Engineer: The site on ErpA, an iron-sulfur cluster insertion protein, centres on a phenylalanine whose strand offers both backbone and side chain to a nanobody.

The target sequence is: MNVVFTESAANQAKVILAGEGDDKLNVRCFIQGGGCSGFQYGFTLDSIKEDDWIFETNGAKLLIDPMSGVYFKDATIDYVNDPLKGSMFIINNPNAKSTCGCGSSAAF

The starting nanobody is: DVQLQESGGGLVQAGGSLRLSCAASGSIKLFMAMGWWRQAPGKEREFVARILSTGRTTLADSVKGRFTISIDSAENTLALQMNRLKPEDTAVYYCFALGMANYWGQGTQVTVSS

This is the structural model for those sequences.
Amino acid sequence: MNVVFTESAANQAKVILAGEGDDKLNVRCFIQGGGCSGFQYGFTLDSIKEDDWIFETNGAKLLIDPMSGVYFKDATIDYVNDPLKGSMFIINNPNAKSTCGCGSSAAF
Amino acid sequence: DVQLQESGGGLVQAGGSLRLSCAASGSIKLFMAMGWWRQAPGKEREFVARILSTGRTTLADSVKGRFTISIDSAENTLALQMNRLKPEDTAVYYCFALGMANYWGQGTQVTVSS
Repeated sequence: MNVVFTESAANQAKVILAGEGDDKLNVRCFIQGGGCSGFQYGFTLDSIKEDDWIFETNGAKLLIDPMSGVYFKDATIDYVNDPLKGSMFIINNPNAKSTCGCGSSAAF
Repeated sequence: DVQLQESGGGLVQAGGSLRLSCAASGSIKLFMAMGWWRQAPGKEREFVARILSTGRTTLADSVKGRFTISIDSAENTLALQMNRLKPEDTAVYYCFALGMANYWGQGTQVTVSS
């Protein structure tokens, strides 16, 4: 399982978590059914669980549960500041057959 | 895209109570946090309250003991219960959600008369 957790995404995760003051929390990326394309990406804050995939960049950890991990092989989790669209996490997922315009839904 | 819609604002006398609600167009389970910010005329937007996806809450010192933040998962809404309101609480209150991006509602006016 290879997932790229970019420095930009890791830095934003640190910003998010610094405001909360809880060193046991990490960002978790997951996928669930629903949305316009059949699946929705989600981000949550969570502690590390048994069997998590953990991707660490610059001291920030990204957690992916084993079920979601099936869909994230070779994906990149990035954070961008787009002058037209604003600042957001971007998921570049080569496993997806299509992605909605906003990037939050995918078909597999 | 995600849309947030506030309701429940209005005019209330000092010492009174109001309950604000924020309805989300998408599942609130997709967010890392939700919260409330407020902006009084001529002032910068300031933090009021936040609830994490874990359920942990944080309130600004100025509202601790008076305000309570909560999520109703069944209704897919965020709420702010505001008790013992003061004229200083007068502001536009904005719903905020932290997910793939930062999402803001349009705001609802709260006016507290003395």

Analyst: All structures and binding outcomes here are computed from models, not measured. That phenylalanine is the target's F43. Numbering runs sequentially along each chain, not by an antibody scheme.

Engineer: In CDR2, the binder's S53 hydrogen bonds to the target's T44 and L45 backbone. S53Q: good idea or bad idea for binding?

Analyst: Bad idea; predicted binding drops sharply. The mutant has no reliable pose. Glutamine is polar too, but probably too long to make serine's close bonds.

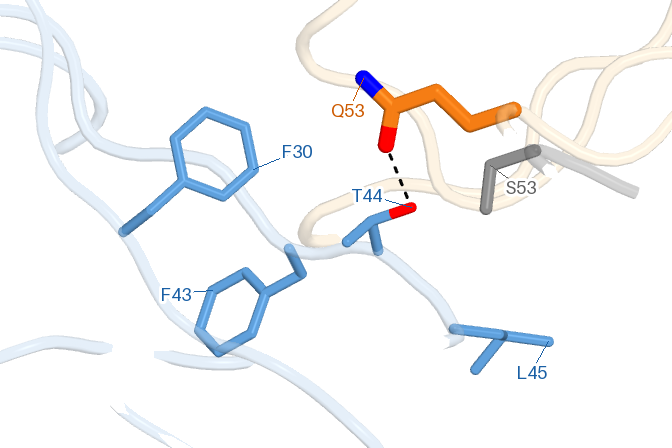
S53Q near the target's F43, T44 and L45, with the old side chain gray, the new one orange and target residues blue. Dashes in these pictures mark polar contacts in a single prediction; the text follows the consensus of the predictions, so the two can differ.

Engineer: The binder's M32, in CDR1, rests against the target's I16, V27, F43, T44 and L45, and pairs backbones with F43. L98, in CDR3, touches the target's I16. If I introduce M32Y and L98I, does binding go down?

Analyst: Yes, it is predicted to drop. Y32 loses V27, and I98 makes no lasting contact, although the binder's L30 and T54 gain contacts. Poorer hydrophobic fit may be responsible, through either substitution.

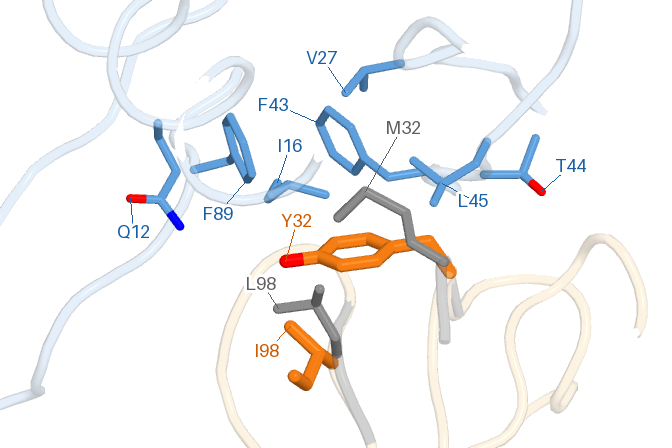
M32Y and L98I near the target's I16, V27, F43 and L45.

Engineer: The binder's L30, in CDR1, lies on the target's F30, Q32, Q40 and G42. Does L30M with S53P, replacing that hydrogen-bonding serine, improve binding?

Analyst: No, a large predicted regression, with no dependable pose. Proline lacks the hydroxyl and constrains the loop, but its effect cannot be separated from methionine's.

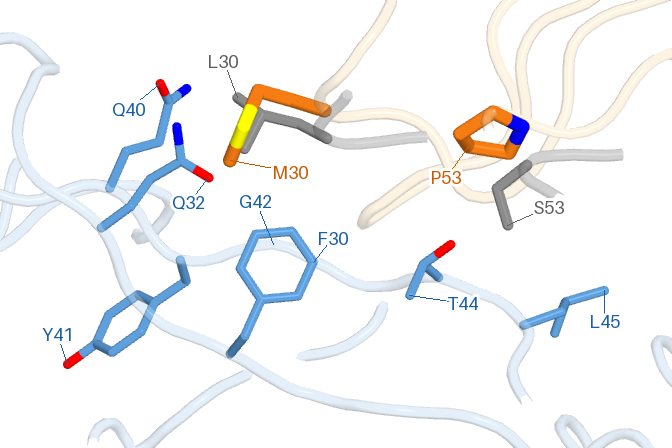
L30M and S53P near the target's F30, Q32, Q40, T44 and L45.

Engineer: Back to the binder's M32, among the target's I16, V27 and F43. Is M32N a good idea or a bad one?

Analyst: Bad; expected binding falls steeply, and the placement becomes uncertain. A short polar amide presumably cannot fill this greasy pocket.

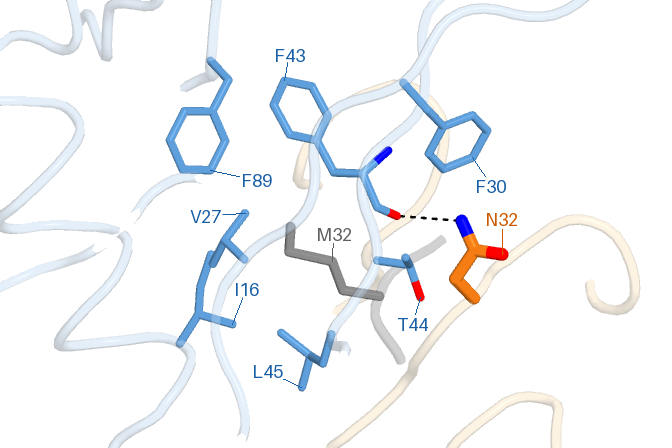
M32N near the target's I16, V27, F43 and L45.

Engineer: The binder's L52, in CDR2, leans on the target's E20 and L45. With L52V, does binding go down?

Analyst: Yes, it drops in the model. Valine touches the same residues, so the contacts don't explain the loss.

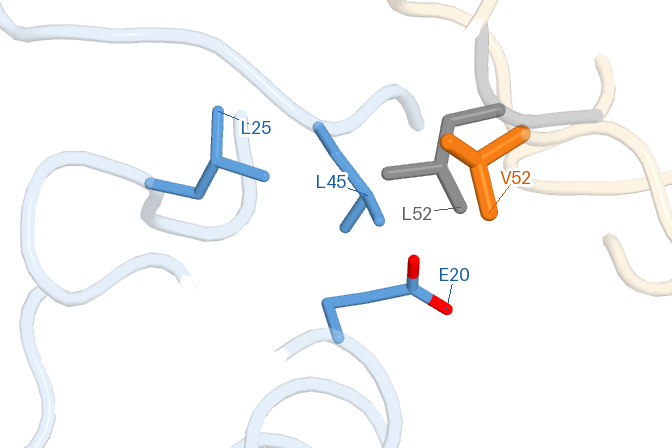
L52V near the target's E20, L25 and L45.

Engineer: Is L52Y, replacing that same leucine against E20 and L45, an improvement?

Analyst: Yes, a predicted improvement, and it becomes the current lead. Y52 covers the target's G19 and E20 and hydrogen bonds to their backbone, so its hydroxyl probably suits this helix end. The binder's T54 gains contacts with E20 and L25, and L30 a backbone bond to F43, while R50 loses its salt bridge to E20.

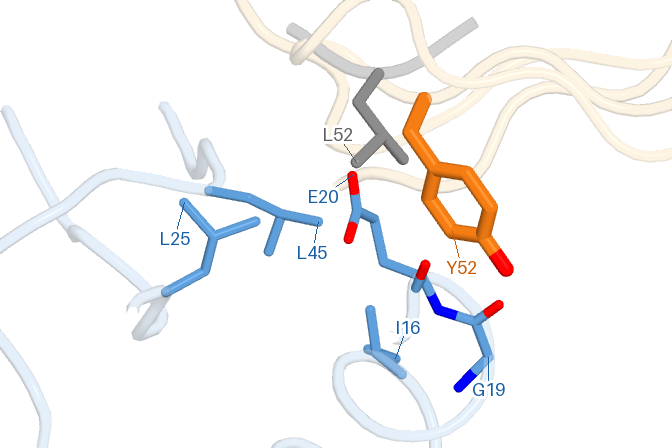
L52Y near the target's G19, E20 and L45.

Engineer: In the current lead, M32 still occupies the pocket around the target's V27 and F43. M32F: good idea or bad?

Analyst: Neither, really. Predicted binding holds steady, so methionine stays. The ring keeps the pocket contacts and adds the target's F89, apparently without net benefit.

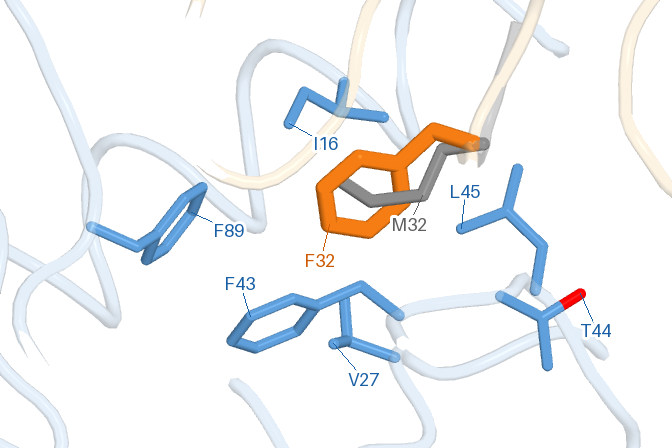
M32F near the target's I16, V27, F43 and F89.

Engineer: The binder's N102, in CDR3, only grazes the target's S87. If I introduce N102R, does binding fall?

Analyst: Yes, it is expected to fall. Arginine also just brushes S87, leaving no clear explanation in the contacts.

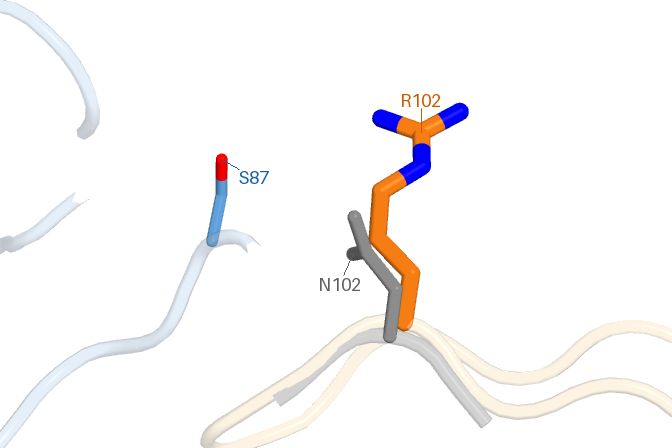
N102R beside the target's S87.

Engineer: The binder's L30 lies across the target's F30, Q32, Q40 and G42, while G99, in CDR3, scarcely reaches F89. Does L30N with G99Y improve binding?

Analyst: No, a major computed regression. N30 keeps only the backbone bond to F43. Y99 bonds to the target's Y41 backbone and touches S104. Lost packing at binder position 30 could be the cause, as could replacing a flexible glycine.

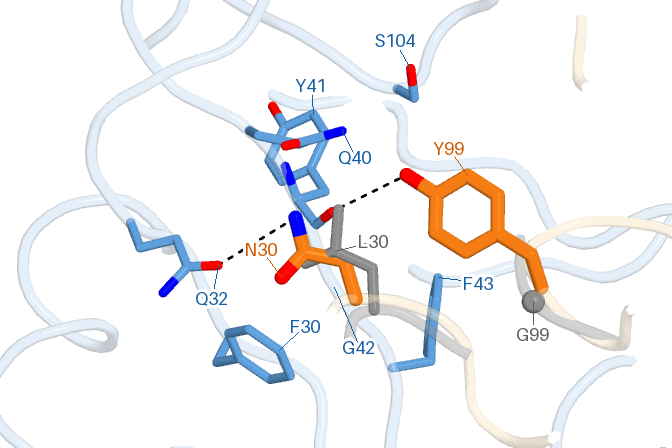
L30N and G99Y near the target's F30, Q40, Y41, F43 and S104.

Engineer: The binder's L98 meets the target's I16. Is L98Y a good idea or a bad one?

Analyst: Bad; predicted binding is far weaker, and no convincing pose emerges. Tyrosine may be too bulky beside that helix.

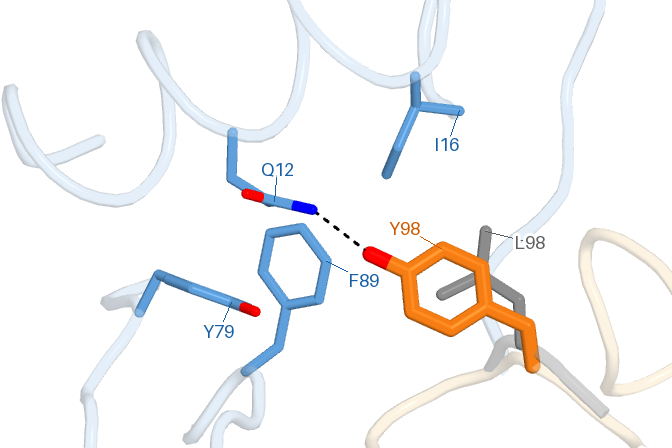
L98Y near the target's Q12, I16, Y79 and F89.

Engineer: The binder's Y52 bonds to the backbone of the target's G19 and E20. With Y52R, does binding go down?

Analyst: Yes, steeply, in the prediction. R52 touches E20 and forms a salt bridge with it, but the backbone bonds disappear, as does the bond from the binder's T54 to E20. Charge pairing at an exposed site seemingly cannot replace them.

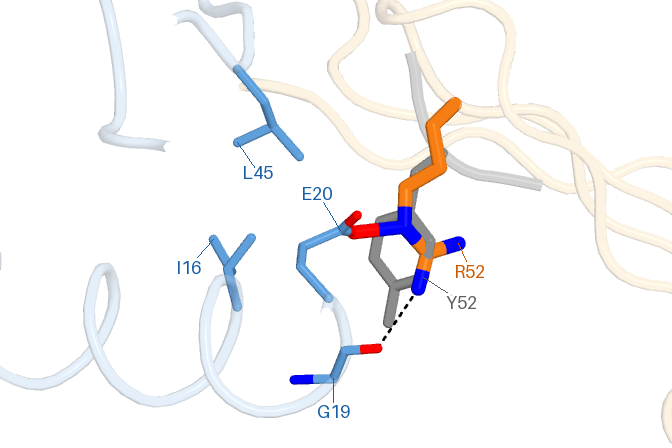
Y52R near the target's G19, E20 and L45.

Engineer: Take Y52 again, on the target's G19 and E20, plus T58, a CDR2 residue with no regular contact. Is Y52N with T58R an improvement?

Analyst: Yes, a predicted improvement, and both carry into the current lead. N52 touches and hydrogen bonds to E20, R58 bonds to the G19 backbone, and the binder's R50 regains its salt bridge. Its T54 and R56 each lose an E20 contact. The rearranged polar network may fit better, but neither substitution can claim the credit alone.

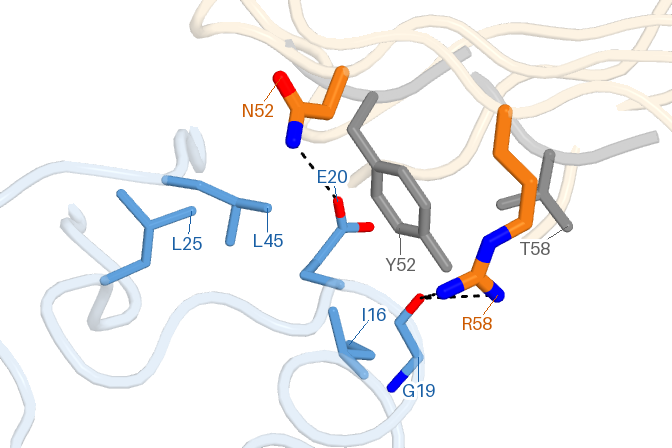
Y52N and T58R near the target's G19, E20 and L45.

Engineer: On this background, M32 holds the same pocket and pairs backbones with the target's F43. Is M32F good or bad here?

Analyst: Bad; modelled binding drops. F32 again adds F89, and the binder's N52 and T54 reach L45, but its A101 loses the target's M88. The rigid ring may shift neighbouring loops, making its effect depend on the background.

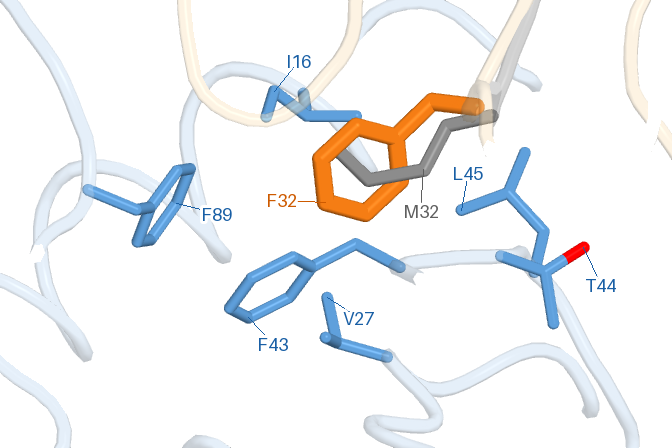
M32F near the target's V27, F43, L45 and F89.

Engineer: The binder's S53 still bonds to the target's T44 and L45. If I introduce S53G, does binding go down?

Analyst: Yes, a large predicted drop. Glycine keeps no stable contact, suggesting that smallness without the hydroxyl is not enough.

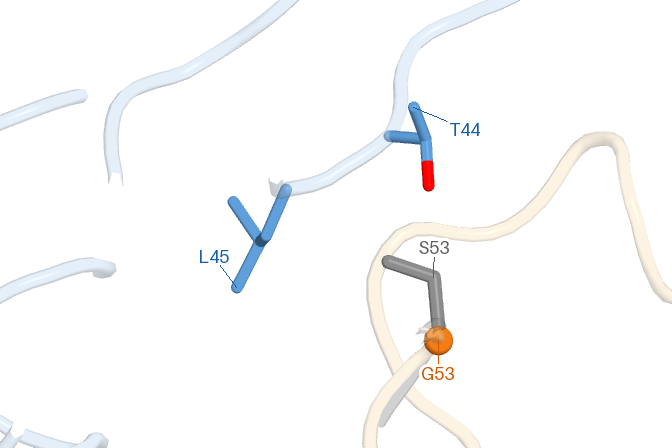
S53G near the target's T44 and L45.

Engineer: Does S53I, replacing the same serine at T44 and L45, improve binding?

Analyst: No, a large predicted regression. Isoleucine touches L45 but makes neither hydrogen bond. The binder's L30 also loses Q32, and M32 loses V27, so the extra bulk may unseat CDR1.

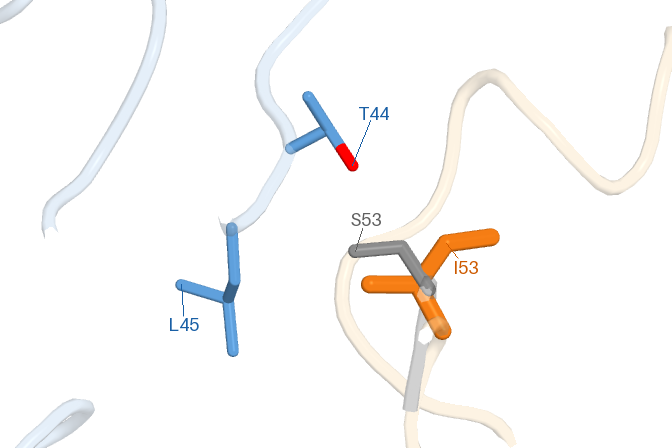
S53I near the target's T44 and L45.

Engineer: The binder's L30 covers the target's F30, Q32, Q40 and G42. L30I: good idea or bad?

Analyst: Good idea; predicted affinity rises, and this becomes the current lead. I30 packs against just Q40 and G42 but makes a backbone bond to F43, and the binder's M100 gains packing with F89. Isoleucine's preference for strand geometry may help that pairing.

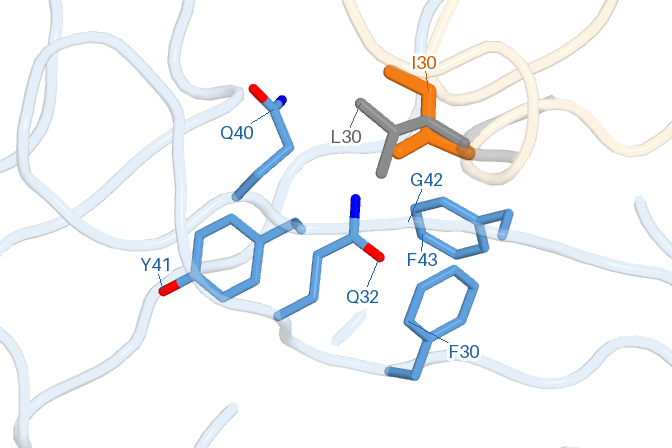
L30I near the target's Q40, G42 and F43.

Engineer: Which design comes out best overall?

Analyst: That mutant, carrying L30I, L52N and T58R relative to the start. Its predicted binding is far better, and its interface is confidently modelled.

Its sequence is: DVQLQESGGGLVQAGGSLRLSCAASGSIKIFMAMGWWRQAPGKEREFVARINSTGRTRLADSVKGRFTISIDSAENTLALQMNRLKPEDTAVYYCFALGMANYWGQGTQVTVSS

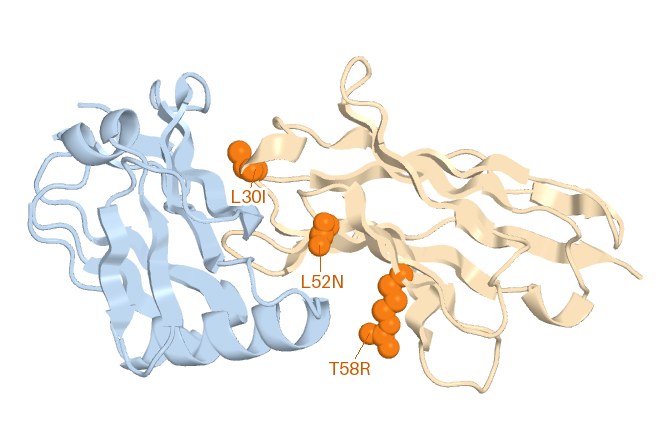
The final complex, with the target pale blue, the binder pale orange and side chains that differ from the start as orange spheres.

Engineer: What does this target want from a binder?

Analyst: The predictions favor backbone pairing with the target's F43 through binder positions 30 and 32, and with F89 through M100. Around those bonds they favor nonpolar side chains: isoleucine at 30, flexible methionine at 32 in the pocket, leucine at 98 against I16, and M100 across F43, F89 and I91.

In CDR2 they favor serine at 53 for the target's T44 and L45, and hydrogen bonding around G19 and E20. There, N52 paired with R58 fares best, supported by R50 and R56, although R58's own contact is not seen in the final model.

They argue against replacing the binder's S53, putting asparagine at 32 or tyrosine at 98, and using valine or arginine at 52 or arginine at 102. An added contact or salt bridge does not by itself bring better predicted binding.